# A nanobody interface with a DUF2853 family protein

The starting design was a 119-residue nanobody (VHH) set against a largely helical site on a bacterial DUF2853 family protein. All structures and outcomes described here were computed, and none was measured in an experiment.

Target sequence: MADWAADVKKYAPDADDTVIAGIVKHCGIALQSADSSLVSFSDPAELARVRESFLKKKLGLTEDDASLDAAISSVGAKLAGTSRRNRVTVYYLLADHFGKLSLFG

Starting nanobody: QVKLQESGGGLVQPGESLTLSCAVSVRIESFNFLGWYRQAPGKQREMVASILGVGRLLYLDSVKGRFTVSRDNTKNTVKLQMNSLKPEDTAIYYCNADLGDYLGDYDYWGQGTQVTVSS

Predicted complex (target, then binder):
Amino acid sequence: MADWAADVKKYAPDADDTVIAGIVKHCGIALQSADSSLVSFSDPAELARVRESFLKKKLGLTEDDASLDAAISSVGAKLAGTSRRNRVTVYYLLADHFGKLSLFG
Amino acid sequence: QVKLQESGGGLVQPGESLTLSCAVSVRIESFNFLGWYRQAPGKQREMVASILGVGRLLYLDSVKGRFTVSRDNTKNTVKLQMNSLKPEDTAIYYCNADLGDYLGDYDYWGQGTQVTVSS
Repeated sequence: MADWAADVKKYAPDADDTVIAGIVKHCGIALQSADSSLVSFSDPAELARVRESFLKKKLGLTEDDASLDAAISSVGAKLAGTSRRNRVTVYYLLADHFGKLSLFG
Repeated sequence: QVKLQESGGGLVQPGESLTLSCAVSVRIESFNFLGWYRQAPGKQREMVASILGVGRLLYLDSVKGRFTVSRDNTKNTVKLQMNSLKPEDTAIYYCNADLGDYLGDYDYWGQGTQVTVSS
């Protein structure tokens, strides 16, 4: 199935398929449910989890919360043209924003 | 119920080595994060070394080159080799395993093992 990669490439046309596959593997069982395969930008608890669990813990980022939240908002703005914000795409764009794509390749 | 159990802590002299081990009660392949944190008295807990589910390793800068994290999928264990230990490495070391960023409540911690490096 290439639906995850196709969506990433709408926003990052030169995205490396190996990196995308690594992010798909990272998301794991979250991709087996329609609800958990999406990120809700209107849910503060979900955005806090993206900040704490993905940005800080998995990407190893040490920036302050305001800077990390601004990056999350920036990715959300890129995806504002769609109601379905795929977790794979959100995570790809965040990792790209912070220069951390190589963690998944 | 996922259980994590640390072992291998102790009292050592500067420059010596210790190996910490974390036994995990389930298959460790299902986690997207396996790692070690430490907390010294009066300080915030900090990540020391970790293994992402894709196999990439992350290290705290101050331990890079001295500590090595690894896993044994057959024995369901995560290990931390700590070489060239310094007094500032004195802390309680905690094993941590995380099933996913979305799932929230699947962040599991061990009880901790004390490492003391004499000054």

Residues are numbered sequentially along each chain, without an antibody numbering scheme.

All three binding loops met the target. In CDR1, Asn32 hydrogen-bonded to the target's His26 and Lys58, while Phe33 lay against its Lys57 and Lys58. CDR2 covered the target's Gly22, Lys25 and Leu103. CDR3 paired Asp98, Asp101 and Asp107 with the target's Lys57 and Lys58, and extended Tyr102 toward its Ser36 and Arg87. Each mutant was built on the best design so far, called the current lead, and compared with it.

## Around the target's Lys57 and Lys58

The first substitution, F33Y, added a hydroxyl to the CDR1 ring that rested on the target's Lys57 and Lys58. Given this change, the binder was predicted to bind less well. Tyr33 kept both partners and Asp101 gained a hydrogen bond to the target's Tyr91, but Leu52 lost contact with the target's Lys58. The hydroxyl may have disturbed the nonpolar packing around the lysine stems.

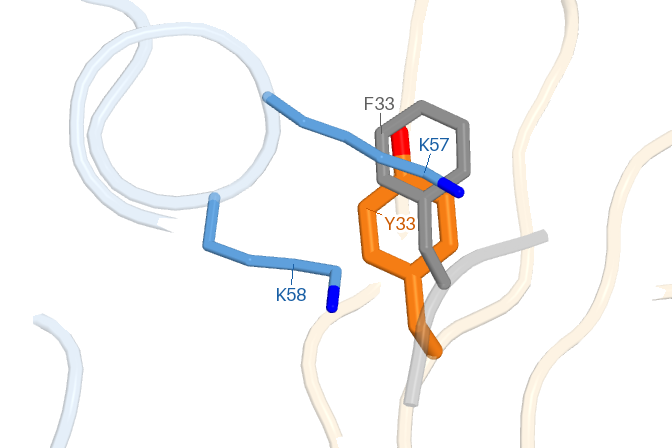
F33Y beside the target's Lys57 and Lys58, with the old side chain in gray, the new one in orange and target residues in blue. Dashes in these pictures mark polar contacts in a single prediction; the text goes by what most predictions agree on, which may be fewer bonds.

L58R replaced a CDR2 leucine that only grazed the target's Lys58 and Leu103. After the substitution, the binder showed a large predicted gain in affinity. Arg58 hydrogen-bonded to the backbone of the target's Lys57 and Lys58, and Val54 picked up the target's Phe104. Carbonyls at the end of a helix often lack partners, and the long, positively charged donor probably capped them. This mutant became the current lead.

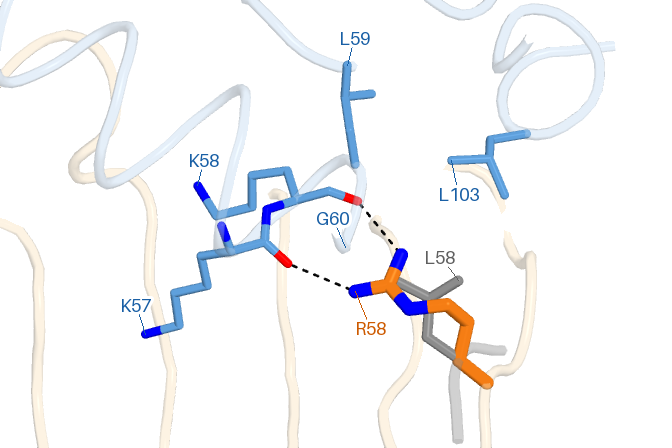
L58R with the target's Lys57, Lys58, Leu59 and Gly60.

F33E put a carboxylate in place of the binder's ring on the target's Lys57 and Lys58. Assessed against the target, the mutant suffered a large computed loss in affinity. It could not be placed with confidence. Although an acid might seem a natural partner for lysines, this position apparently needed a broad nonpolar face for their hydrocarbon stems.

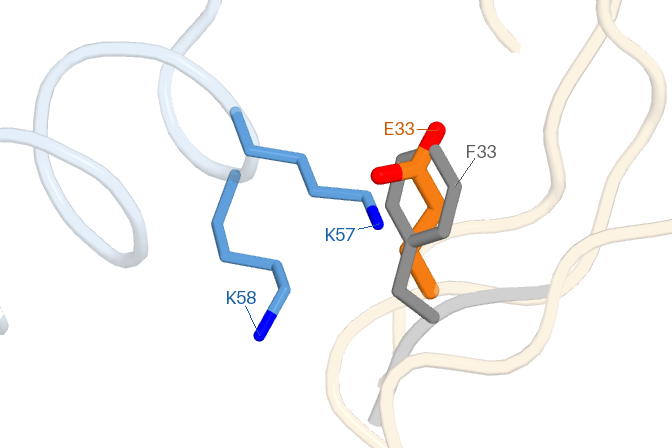
F33E laid onto the earlier design's pose, beside the target's Lys57 and Lys58.

## Where CDR3 and CDR2 meet the helices

D101Y and Y102Q were made together in CDR3. Asp101 had formed a salt bridge with the target's Lys58 and hydrogen bonds with its His26, Ser53 and Tyr91; Tyr102 had touched its Ile29, Ala30, Ser36, Arg49 and Arg87. With both changes, the binder was expected to bind far less well. Tyr101 moved onto the target's Ala30, Ser36 and Arg87, and Gln102 touched only its Arg49. Losing the aspartate's polar network was a plausible cause, though the effects could not be separated.

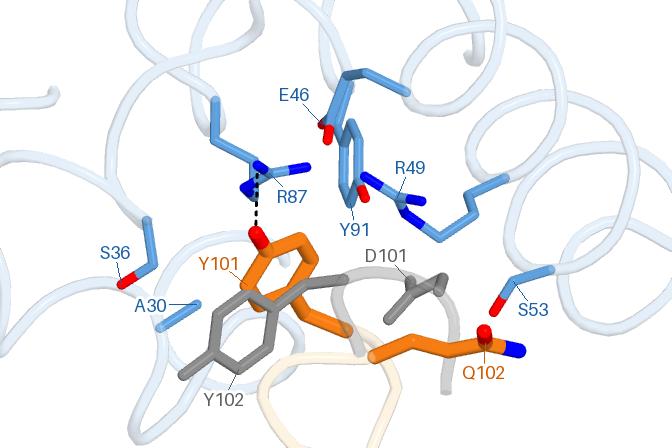
D101Y and Y102Q among the target's Ala30, Ser36, Arg49, Ser53, Arg87 and Tyr91.

The next mutant combined V54D with L99F. The binder's Val54 had covered the target's Gly22, Lys25 and Phe104, and its Leu99 had leaned on the target's Ile29. Afterward, predicted affinity fell far below that of the current lead. No reliable binding arrangement emerged. A charge on a mostly nonpolar patch, a bulkier ring in CDR3, or both could have been responsible.

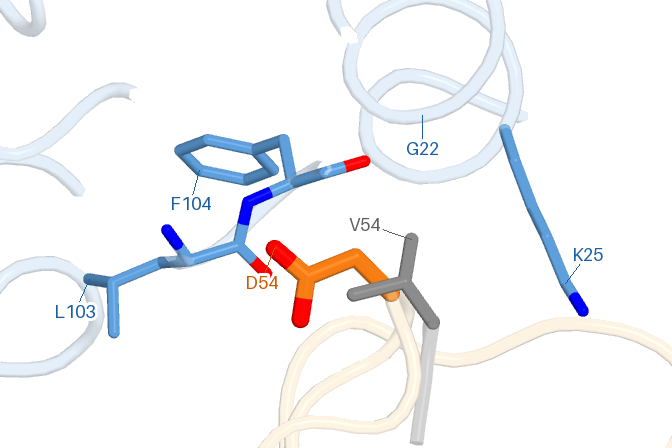
V54D laid onto the earlier design's pose, near the target's Gly22, Lys25 and Phe104.

G100L added a side chain to a CDR3 glycine that had only brushed the target's Arg49, Ser53 and Lys58. The computed result was a large loss in affinity. Leu100 reached the target's His26, Lys57 and Lys58, but the binder shifted and Asn32 lost its hold on the target's His26. The new contacts seemed to come at the cost of the original fit.

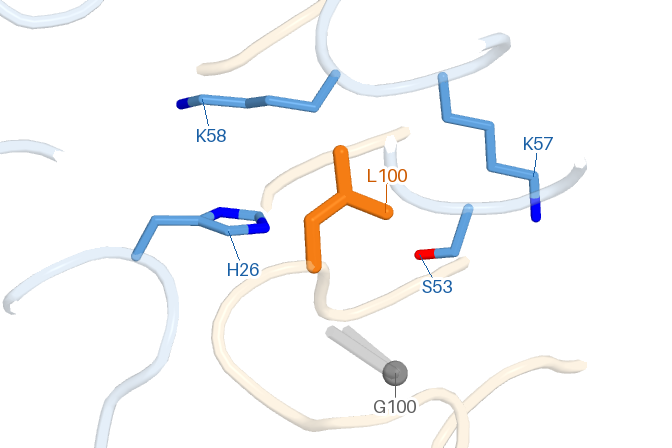
G100L near the target's His26, Lys57 and Lys58, with the old binder laid onto the new pose.

G53D introduced an acid at a CDR2 glycine in faint contact with the target's Lys25. So altered, the binder was predicted to bind much more weakly. Its position on the target became uncertain. The loop may have needed glycine's small size or unusual backbone angles, which a nearby positive charge could not make up for.

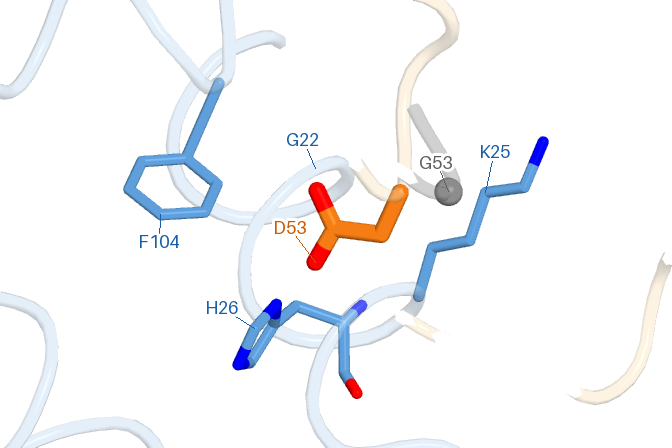
G53D laid onto the earlier design's pose, near the target's Gly22, Lys25 and His26.

## CDR2 beside the target's Leu103

R56H changed a binder arginine that lay on the target's Leu103 and hydrogen-bonded to the backbone of its Ser102. After the substitution, the binder showed a predicted gain in affinity over the current lead. His56 kept the leucine contact but gave up the hydrogen bond, so the contacts did not explain the gain. Possibly a compact ring cost less to immobilize than a flexible arginine. The mutant became the current lead, carrying L58R and R56H.

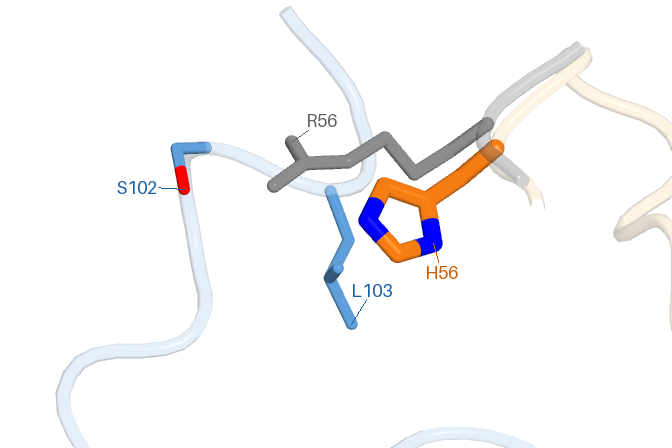
R56H beside the target's Ser102 and Leu103.

R58W exchanged the binder's arginine, which bonded to the backbone of the target's Lys57 and Lys58, for a large aromatic residue. Against the target, this mutant registered a steep loss in computed affinity. Trp58 settled on the target's Gly60, the binder moved, and Val54 left the target's Gly22 and Lys25. Bulk was evidently no substitute for a flexible donor that could reach the carbonyls.

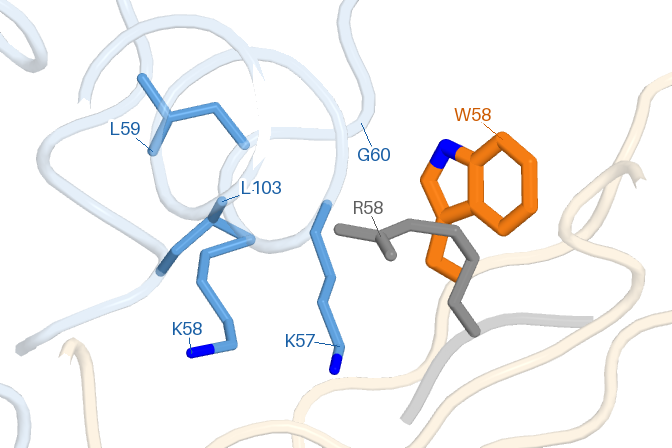
R58W with the target's Lys57, Lys58, Leu59 and Gly60.

L52D placed a charge where the binder's leucine had nestled against the target's Lys58 and Leu103. Given the aspartate, the binder was expected to bind far worse. The model found no convincing complex. As at position 33, an acid beside a lysine probably could not repay the loss of nonpolar packing and the cost of shedding water.

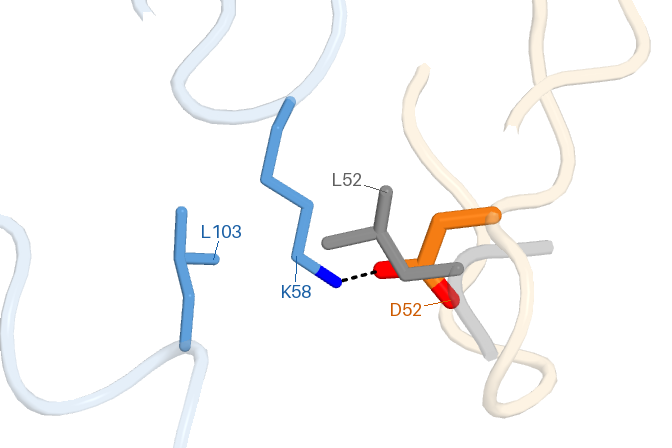
L52D beside the target's Lys58 and Leu103.

## CDR3 and CDR1 along the target's His26, Ile29 and Ser36

L99G removed the CDR3 side chain that touched the target's Ile29. Without it, the binder showed a large predicted loss in affinity. No well-defined complex was obtained. Besides deleting a contact, the change put two glycines in a row, which may have left the loop too mobile to present Asp98 and Asp101.

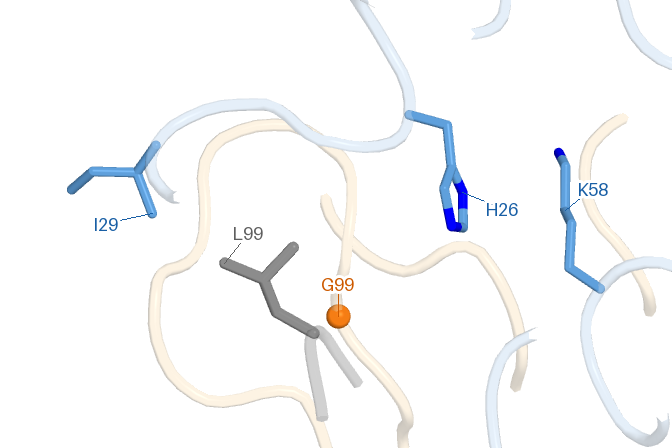
L99G near the target's His26, Ile29 and Lys58.

N32S shortened a CDR1 residue that hydrogen-bonded to the target's Lys58 and to both the side chain and backbone of its His26. The mutant's computed affinity was far lower than that of the current lead. Ser32 still touched the histidine and bonded to the lysine, but its hydrogen bonds to the histidine were gone. Bridging these target residues seemed to require the longer amide, which both donates and accepts.

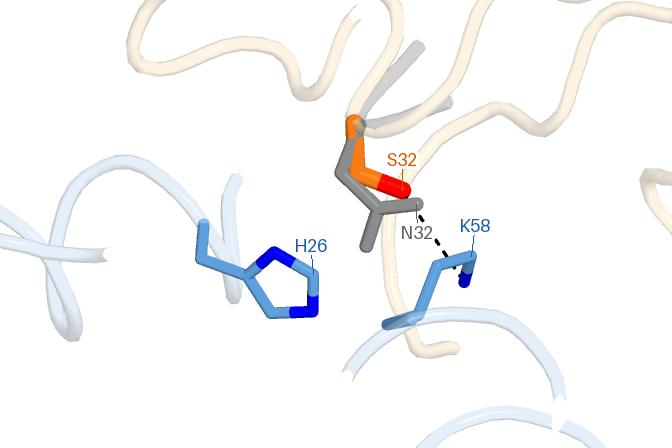
N32S with the target's His26 and Lys58.

L99P and L103P together replaced the binder leucines that touched the target's Ile29 and Ser36, respectively. With both prolines, the binder was predicted to bind better. Pro99 made no lasting contact, while Pro103 lay against the target's Glu46 and Arg49. The binder's Gly100 and Asp105 gained backbone hydrogen bonds to that arginine, although Asp101 lost one to the target's Ser53 and Tyr102 left the target's Ala30.

The prolines may have stiffened CDR3 in a shape suited to the target's Arg49, but neither could be credited alone. The Ile29 contact was dispensable here, supporting flexibility as the explanation for L99G. Both substitutions were carried forward in the current lead.

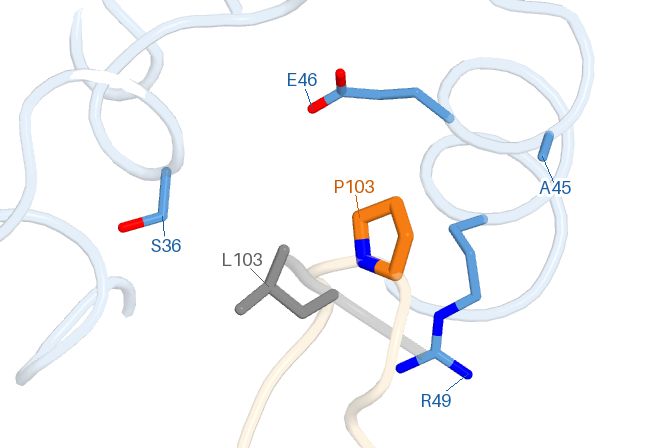
L103P with the target's Ser36, Ala45, Glu46 and Arg49.

## Across the site, from the target's Gly22 to its Gly60

V54L and G100N enlarged two binder residues: Val54, which covered the target's Gly22, Lys25 and Phe104, and Gly100, whose backbone bonded to the target's Arg49. After the pair, the binder showed a predicted loss in affinity. Both positions kept their partners, and His56 even gained hydrogen bonds to the backbone of the target's Ser102 and Leu103. The contacts offered no explanation for the decline.

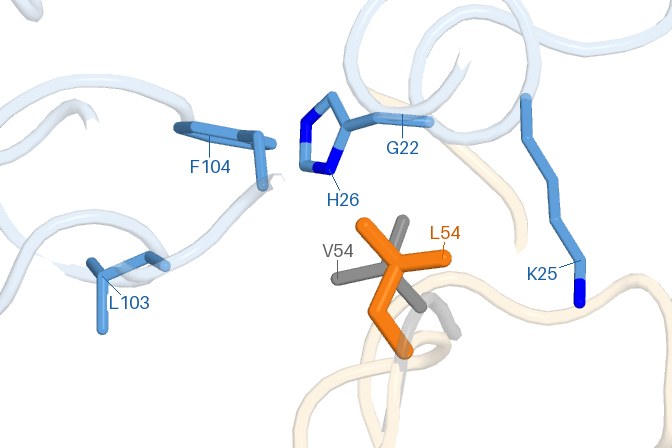
V54L near the target's Gly22, Lys25 and Phe104.

F33V substituted a small, branched side chain for the binder's ring on the target's Lys57 and Lys58. Evaluated against the target, the mutant showed a large computed loss in affinity. It had no dependable pose. Hydrophobicity alone seemed insufficient: taken with the tyrosine and glutamate mutants, the result suggested a need for a full-sized ring without a polar tip.

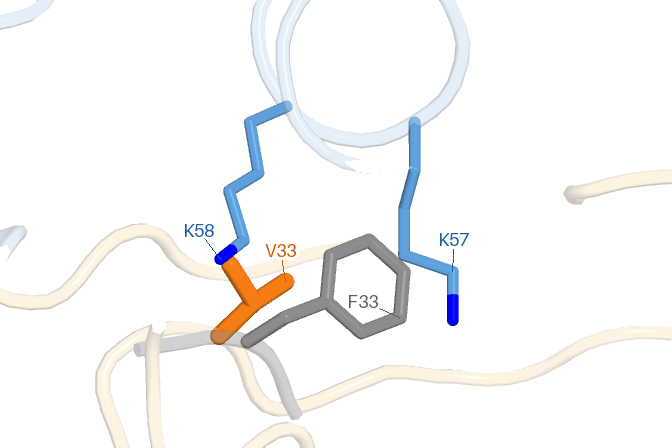
F33V beside the target's Lys57 and Lys58.

R58L and Y102F were then combined. The binder's Arg58 had bonded to the backbone of the target's Lys57, Lys58 and Leu59, and its Tyr102 had rested on the target's Ser36. Given both, the binder was expected to bind much less well. Its placement was no longer reliable. Undoing the earlier arginine gain probably contributed, but the starting design had found a pose with leucine there, so the missing hydroxyl or the intervening changes may also have mattered.

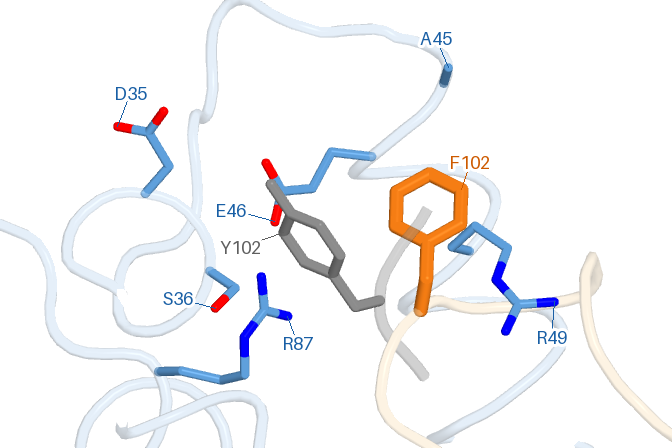
Y102F laid onto the earlier design's pose, near the target's Asp35, Ser36 and Arg87.

G100N was also made alone, at the binder glycine whose backbone bonded to the target's Arg49. Afterward, predicted affinity was lower than in the current lead. Asn100 kept that bond, but Val54 lost the target's Gly22, Lys25 and Phe104. As with leucine, a side chain here appeared to disturb contacts elsewhere. This substitution could thus have accounted for the loss seen alongside V54L, leaving the effect of Leu54 unresolved.

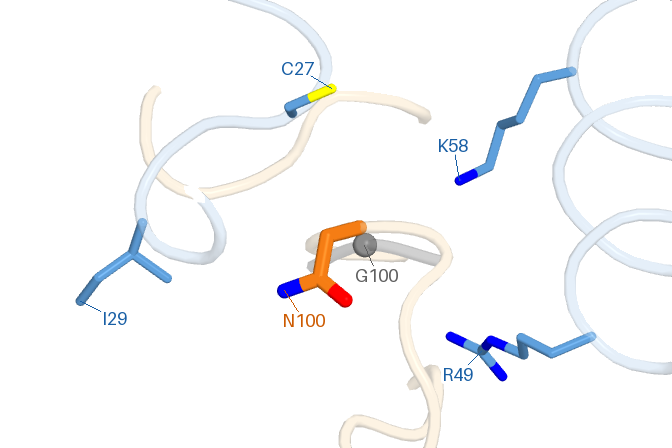
G100N near the target's Ile29, Arg49 and Lys58.

R58G removed the binder side chain that bonded to the backbone of the target's Lys57, Lys58 and Leu59. The computed outcome was a large loss in affinity. Gly58 had no consistent partner, the binder shifted, and Asn32 came away from the target's His26. The arginine probably helped fix the orientation of the whole nanobody.

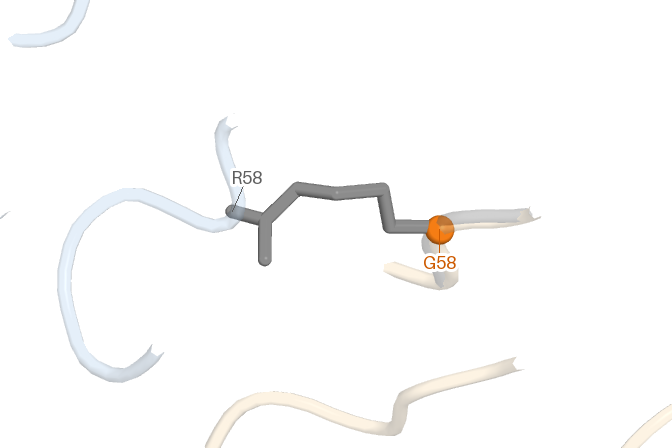
R58G, with the old binder laid onto the new pose.

## The complete interface

The best design carried R56H, L58R, L99P and L103P. It was predicted to bind far better than the starting nanobody, and its interface was modelled with confidence.

Final nanobody: QVKLQESGGGLVQPGESLTLSCAVSVRIESFNFLGWYRQAPGKQREMVASILGVGHLRYLDSVKGRFTVSRDNTKNTVKLQMNSLKPEDTAIYYCNADPGDYPGDYDYWGQGTQVTVSS

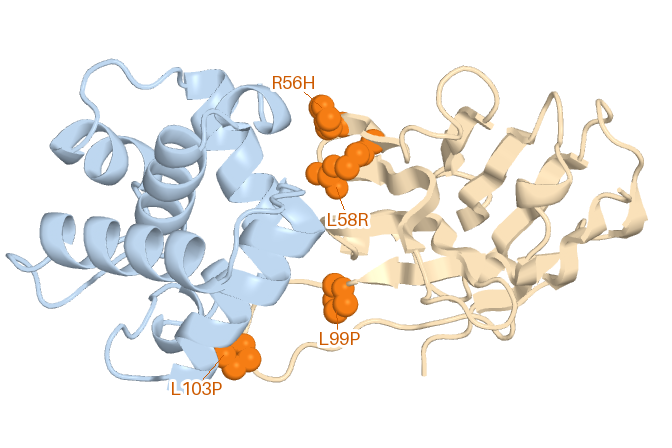
The final complex, with the target in pale blue, the binder in pale orange and the side chains that differ from the start as orange spheres.

The predictions favored a binder that engaged the target's Lys57 and Lys58 in three ways. Phe33 and Leu52 supplied nonpolar packing, Asp98, Asp101 and Asp107 met the charged tips, and Arg58 donated hydrogen bonds to the backbone. Asp98 and Asp107 were never varied, and Asp101 only in a pair, so their roles rested mainly on the modelled contacts.

Around this center, the predictions favored an amide at binder position 32 for the target's His26, histidine over arginine at 56, and the proline pair at 99 and 103, with CDR3 lying along the target's Arg49. Val54 and Tyr102 were retained, though neither was tested alone. The predictions disfavored acids at the packing positions 33 and 52, a smaller or hydroxylated side chain at 33, loss of the arginine at 58, glycine at 99, and the side chains tried in place of Gly53 and Gly100.